The target was a DUF3658 domain-containing protein from Lysinibacillus.

Target sequence: MIWTCQNAHEQIGLRLVLGMLEQKTNAIYVLDTFQLFHELYTLPQLAEDHYPRSTGEVSTEDLLYFYEHFQGRPLKEALRHSLCKEGLNLLMDDYNCIHTWKYHELWGNNNEDREDDLIIACAKRLQEEQEETHYQVAARLIGEVLGHMEELREVEWIDYRLRQLIQQGIFTYEGELKGILHYKVKLADATNYNPS

Starting minibinder: MSAATRFYVYYYALESVSRELSKKDSLTEREFRRFMRHASLVVYYLERGGFSDEFYEEIMRFLRFLYSYFKEKYERS

Predicted complex (target, then binder):
């Protein structure tokens, strides 16, 4: 047993390493596995029972329940291969950033703007909740977008798309285009004059 | 990106999901798991964001309220 870690980061990292050793994985099962593990870890804290707050106290029983509950073992070979490639990226990056940039490679060529309509719709929804249209912190809009998605997406991917929409003039912004807490966005005025 | 920054993004995501689910009389298992997914991410980054104990307890109190609220809706189904 190679998992002896005391927190969720290390436990998930060890599982990704095990997937690398088996050499077949896919990103969907990594994300589902991550979600299930977090649900097991989080439920005691939210049920108002007095469980430990430390994420480093993930027990052997929780890991065994996770293994037994995840009956997708026939897909483990496909998951294993994806984890071998993507697991190195996750280990180099914070595990909290299970990046969906591999999704674009794994799911084939979806045009890179497929989320753009959702971003615009979320922005409209946020602006309609207010009496006056004003700039929203980018993190607020990105959160709204993530909350409307069925599949987990990388925060950085939505940030990238939002910056492209700014460049295209669909959004205006204020602040610094550094981090998602440093700039605010607003949909450009639909009544703007088109001089051509 | 910092853990604190990720906390805010996932908190906003949880708020969005919670607004949608609150309109329903009951939740399916899939809908309750969707809530749990976002709540789990919020807790994870809350613990790692370097926030004060007071802020942590305030957010956890809110999350426990949401959990009880949506668990009740899930148990009706």
């Amino acid at each position: 047993m190679i998992w002896t870690c005391q927190n969720a980061h290390e436990q998930i990292g060890l599982r990704l390493v095990l997937g690398m050793l088996e050499q077949k994985t896919n990103a969907i099962y990594v994300l589902d596995t991550f979600q299930l593990f977090h649900e097991l870890y989080t439920l005691p804290q939210l049920a108002e029972d007095h469980y430990p707050r430390s994420t480093g106290e993930v027990s052997t029983e929780d890991l065994l329940y996770f293994y037994e509950h995840f009956q997708g073992r026939p897909l483990k070979e496909a998951l294993r291969h994806s984890l071998c490639k993507e697991g190195l990226n996750l280990l180099m990056d914070d595990y909290n950033c299970i990046h969906t940039w591999k999704y674009h490679e794994l799911w084939g060529n979806n045009n890179e703007d497929r989320e753009d309509d959702l971003i615009i719709a979320c922005a409209k929804r946020l602006q309609e909740e207010q009496e006056e249209t004003h700039y929203q912190v980018a993190a607020r809009l990105i959160g709204e977008v993530l909350g409307h998605m069925e599949e987990l997406r990388e925060v950085e991917w939505i940030d990238y798309r939002l910056r492209q929409l700014i460049q295209q003039g669909i959004f205006t912004y204020e602040g610094e285009l550094k981090g998602i807490l440093h700039y605010k966005v607003k949909l450009a005025d639909a009544t703007n004059y088109n001089p051509s | 990106m910092s853990a604190a920054t990720r906390f805010y993004v996932y908190y906003y995501a949880l708020e969005s999901v919670s607004r949608e689910l609150s309109k329903k009389d009951s939740l399916t298992e899939r809908e309750f798991r969707r809530f749990m997914r976002h709540a789990s991410l919020v807790v994870y980054y809350l613990e790692r964001g370097g926030f004060s104990d007071e802020f942590y307890e305030e957010i956890m109190r809110f999350l426990r309220f949401l959990y009880s609220y949506f668990k009740e809706k899930y148990e009706r189904s």

All structures and binding changes here came from a prediction model's assessment of each variant's interface, not from measurement.

The first mutant, A13L+V17N+Y67M, came out far behind the starting design in the prediction. On the binder's first helix, Ala13 had rested against target Gly143 and Leu146, and Val17 against Gly147. On its third, Tyr67 had covered target Leu43, Leu46 and Ala47. The mutant could not be placed reliably, so crowding by the larger Leu13 was only a possible explanation.

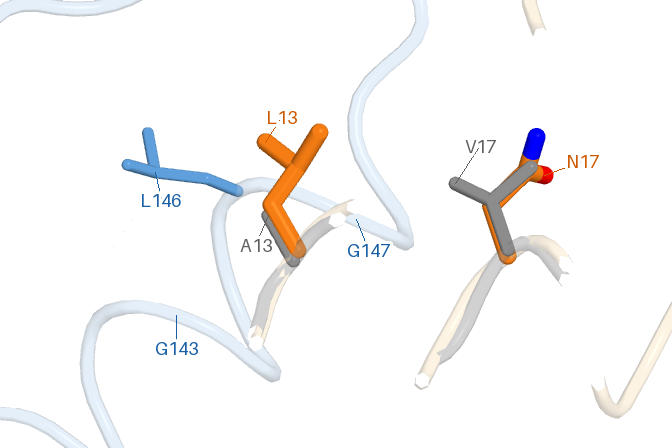
A13L and V17N on the earlier pose, with old side chains gray, new ones orange and target Gly143, Leu146 and Gly147 blue. Throughout, dashed lines are the polar contacts of just the one model drawn; the text follows the consensus of the predictions, so the two can differ.

R19D+R30Y+L63F was computed to be unfavorable. Binder Arg19 lost its salt bridges to target Glu129 and Glu144, acids that would be expected to repel an aspartate. Binder Tyr30 offered target Glu150 a hydrogen bond in place of a salt bridge, Phe63 found no lasting partner, and the binder docked differently.

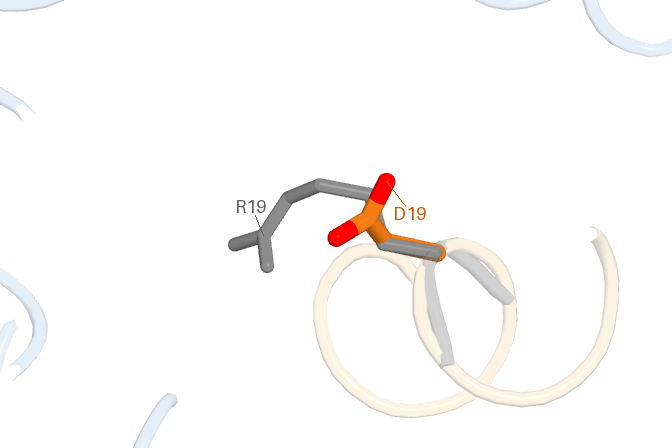
R19D, with the old binder laid onto the new pose.

V17I+V43Y+E47L came out ahead in the prediction and became the working design. On the binder's second helix, Val43 had only grazed the target, whereas Tyr43 lay against target Phe37, Tyr41, Thr42 and Gln45. Binder Ile17 still met target Gly147, and Leu47 remained peripheral, while binder Arg33 lost its salt bridge to target Glu39. A ring reaching a partly aromatic patch was the likeliest benefit, though the mutations were not tested separately.

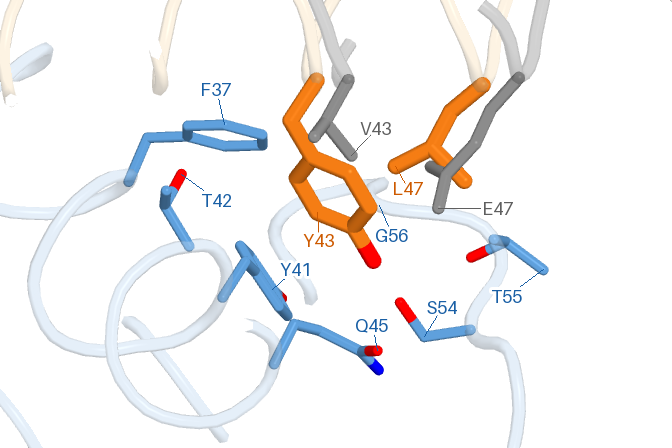
V43Y and E47L beside target Phe37, Tyr41, Thr42, Gln45 and Ser54 to Gly56.

By the score, S16Y+L41M+Y44W was far inferior to the working design. Binder Tyr16 kept the serine's hydrogen bond to target His148 but traded the one to Glu144 for Arg125. Binder Met41 moved from target Phe34 to His38, and Trp44 spread beyond target Phe37 to His38, Tyr41 and Val58. The broader contacts did not explain the drop, although the larger rings may have fitted awkwardly.

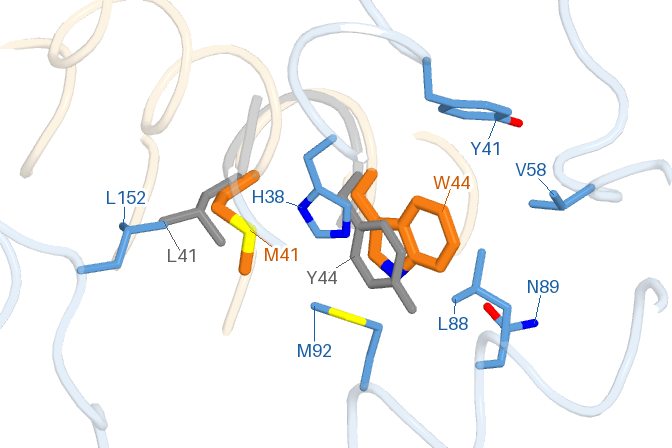
Y44W and L41M with target residues including His38, Tyr41, Val58 and Leu152.

S40D+F51L was computed to be strongly unfavorable. Binder Ser40 had nestled against target Phe34 and Thr42, hydrogen bonding to His38 and Thr42. Aspartate kept none of this, and the binder shifted, losing neighboring contacts along its second helix. Since the binder's loop residue Phe51 had only brushed target Arg53, a charge in the snug serine site seemed the likelier cause.

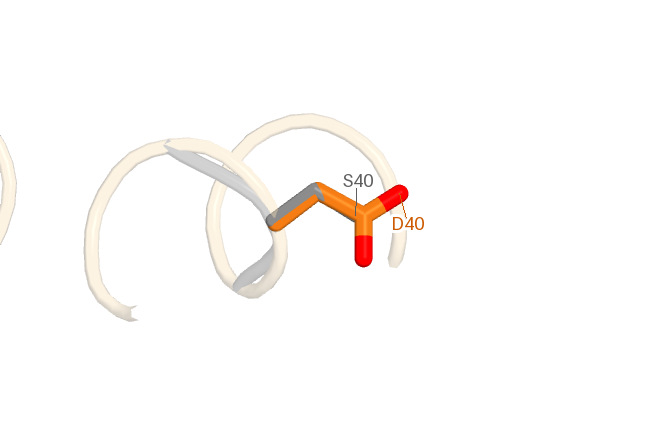
S40D, with the old binder superimposed on the new pose.

T5V+R34I+R37H fell far behind in the prediction. Binder Val5 still lay against target Ile180 and Leu181, and His37 against Leu152. Binder Ile34, however, could not replace the arginine's hydrogen bond to the backbone of target Gly147. That loss may have mattered, as may the removal of positive charge near target Glu150.

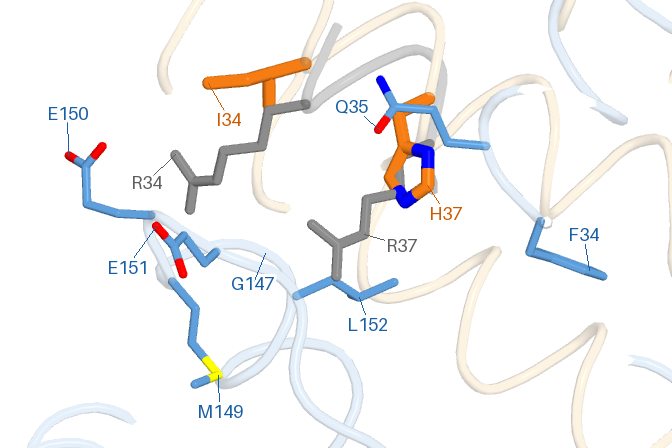
R37H and R34I with target Phe34, Gln35, Gly147 and Met149 to Leu152.

Y44V+L47H+L63I came out about level in the prediction and was not kept. The binder took another pose, with position 44 moving from target Phe37 to Val58 and Leu63, position 63 from target Leu46 to Phe70, and His47 skimming target Val58. The tie therefore said little about these side chains at the original site.

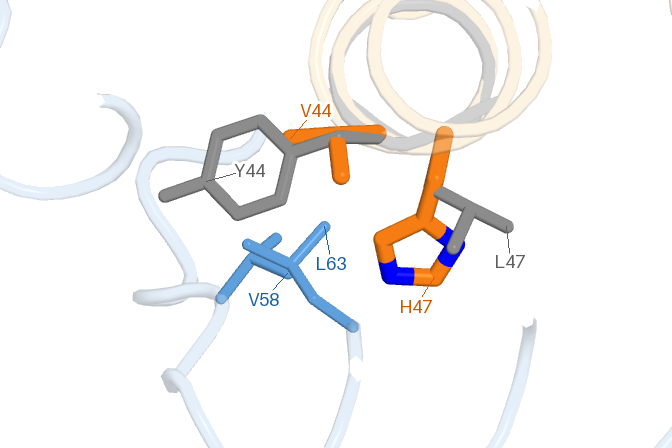
Y44V and L47H near target Val58 and Leu63, with the old binder on the new pose.

R30A+R34L+Y43F was inferior by the score. Removing the binder's arginines cost the salt bridge to target Glu150 and the hydrogen bond to Gly147. As the pose slid, binder Phe43 left the tyrosine's patch for target Leu63. The effect of the missing hydroxyl could not be separated from that of the missing charges.

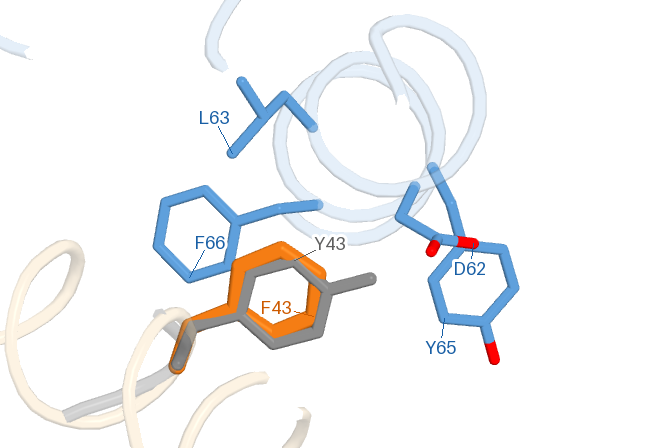
Y43F near target Asp62, Leu63, Tyr65 and Phe66, with the old binder on the new pose.

The prediction put L47I+Y67W behind the working design. Binder Trp67 met target Phe70 in a different pose, abandoning Leu43, Leu46 and Ala47, while Ile47 made no persistent contact. Tryptophan may have been too bulky for the tyrosine's site, though isoleucine also suits a helix less well than leucine.

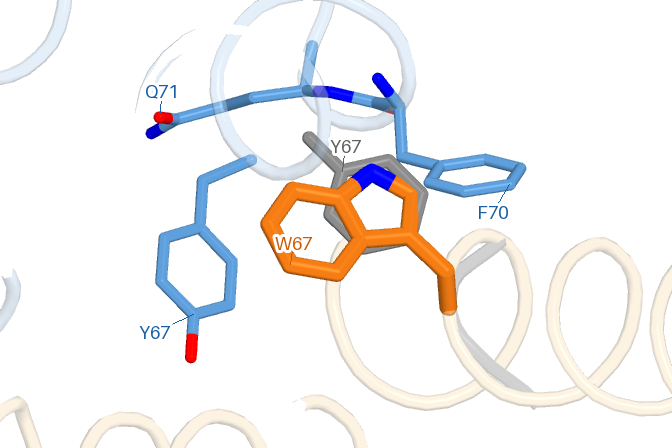
Y67W near target Tyr67, Phe70 and Gln71, with the old binder on the new pose.

Y10F+R64N+Y67R was far inferior by the score. Binder Phe10 preserved the contact with target Val155, but the third helix lost much of its hold as the binder shifted. Its Asn64 gave up the arginine's hydrogen bonds to target Gln45 and contact with Leu46, and its Arg67 merely brushed target Pro44. A charged side chain was probably a poor replacement for a ring on that nonpolar patch.

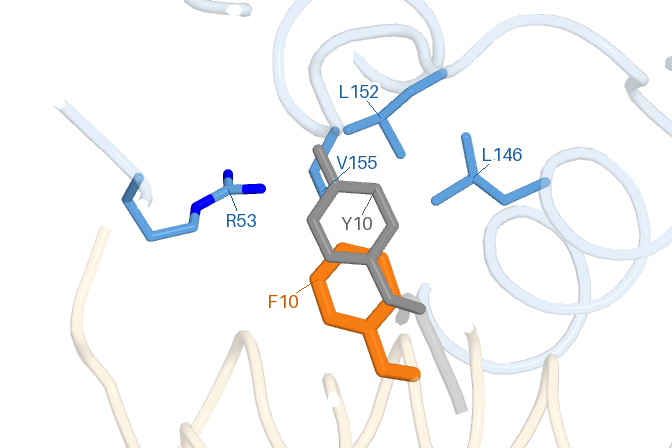
Y10F with target Arg53, Leu146, Leu152 and Val155.

S16A+L41M was computed to be roughly neutral and was set aside. Binder Ala16 still touched target Glu144 without the hydrogen bonds to Glu144 and His148, and Met41 kept target Phe34 but lost Leu152. Those bonds thus seemed dispensable, and the earlier drop with L41M more likely came from the accompanying Tyr16 or Trp44.

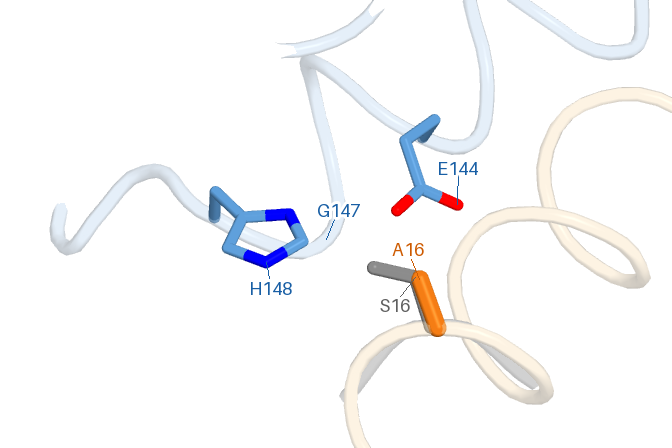
S16A beside target Glu144, Gly147 and His148.

E15M+D53E+S68P came out behind in the prediction. The pose shifted, and salt bridges disappeared between binder Glu15 and target Arg140 and between binder Asp53 and target Arg53, even though D53E preserved the charge. Binder position 68 had no stable target contact either way, but proline could have distorted the third helix.

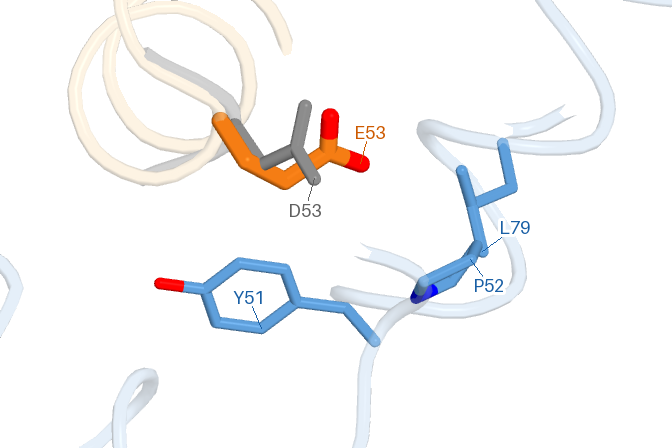
D53E near target Tyr51, Pro52 and Leu79, with the old binder on the new pose.

E20Q+H38N was superior by the score and was carried into the working design. Binder Glu20 had hardly reached target His148, whereas Gln20 lay against it and hydrogen bonded to both it and the Gly147 backbone. Binder Asn38 made no lasting contact, and binder Arg34 gained a salt bridge to target Glu150. Glutamine can donate hydrogen bonds and carries no charge, which plausibly suited this acidic region, although H38N may also have contributed.

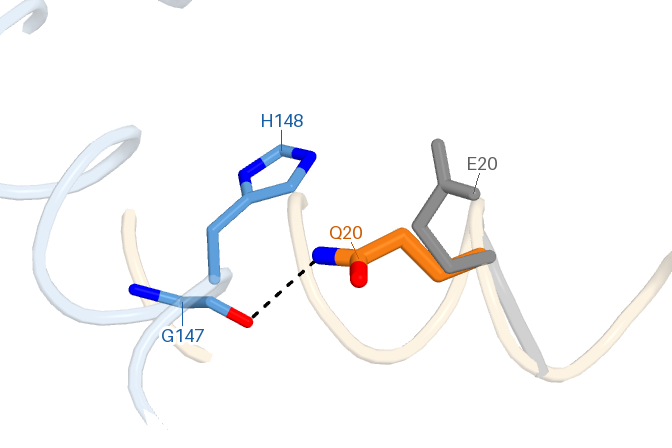
E20Q beside target Gly147 and His148.

G49A+F62E left the prediction about unchanged and was not adopted. Neither binder position engaged the target consistently before or after, which may explain the tolerance despite some rearranged contacts elsewhere.

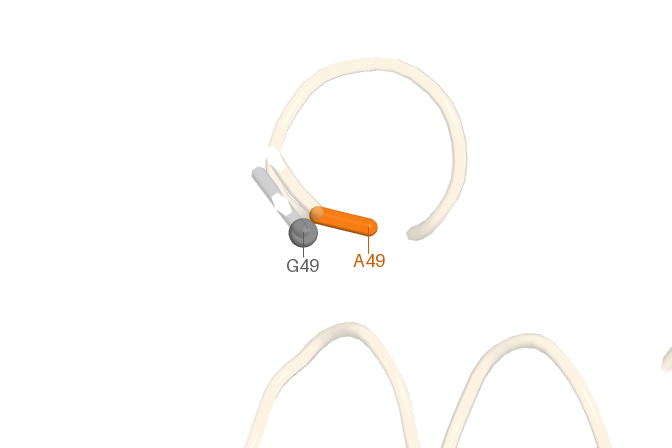
G49A on the binder.

I17L+D53N was about even by the score, so the working design stood. Binder Leu17 grazed target Gly147 as isoleucine had. Binder Asn53 replaced the salt bridge to target Arg53 with a hydrogen bond, suggesting that a short polar side chain could serve there without a charge.

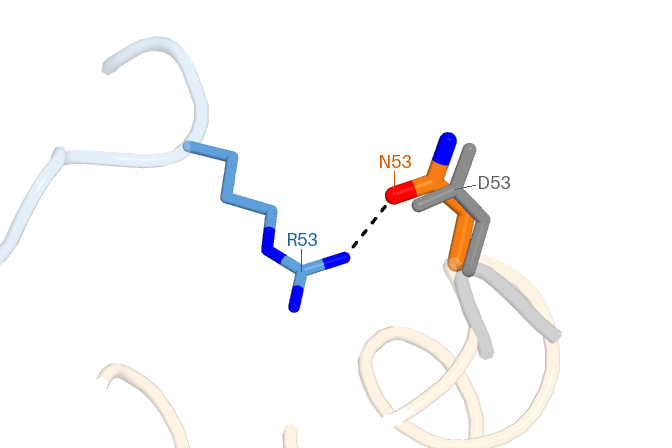
D53N beside target Arg53.

The best design overall carried V17I+E20Q+H38N+V43Y+E47L and came out far ahead of the start in the prediction, with a confidently modelled interface.

Final sequence: MSAATRFYVYYYALESISRQLSKKDSLTEREFRRFMRNASLVYYYLLRGGFSDEFYEEIMRFLRFLYSYFKEKYERS

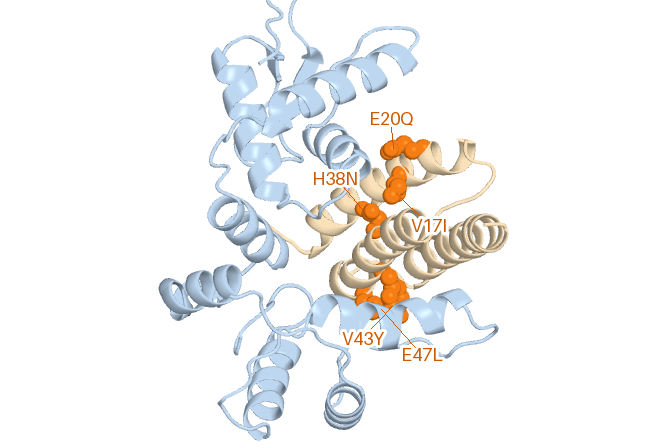
The final complex, with the target pale blue, the binder pale orange and the side chains changed from the start as orange spheres.

The predictions favored a binder with tyrosine at 43, against target Phe37, Tyr41, Thr42 and Gln45, and a neutral amide at 20, beside target Gly147 and His148, though each arrived with other mutations. They also appeared to favor keeping a small hydroxyl at binder position 40 for target His38 and Thr42, and tyrosine at 67 for target Leu43, Leu46 and Ala47. Along the binder's first helix, Val9, Tyr10, Tyr12 and Ala13 covered the surface around target Gly143, Leu146 and Val155, while position 16 accepted a small serine or alanine.

Around this packing, the favored designs matched the target's polar groups. Binder Arg19 paired with target Glu129 and Glu144, binder Arg30 and Arg34 with Glu150, binder Glu15 with Arg140, and binder Arg64 with Gln45. Aspartate or asparagine at 53 served target Arg53. With the caution that every mutant combined several changes, the predictions argued against removing those arginines, placing acids at 19 or 40, adding bulk at 13, 16 or 44, replacing Tyr67, or putting proline in the third helix.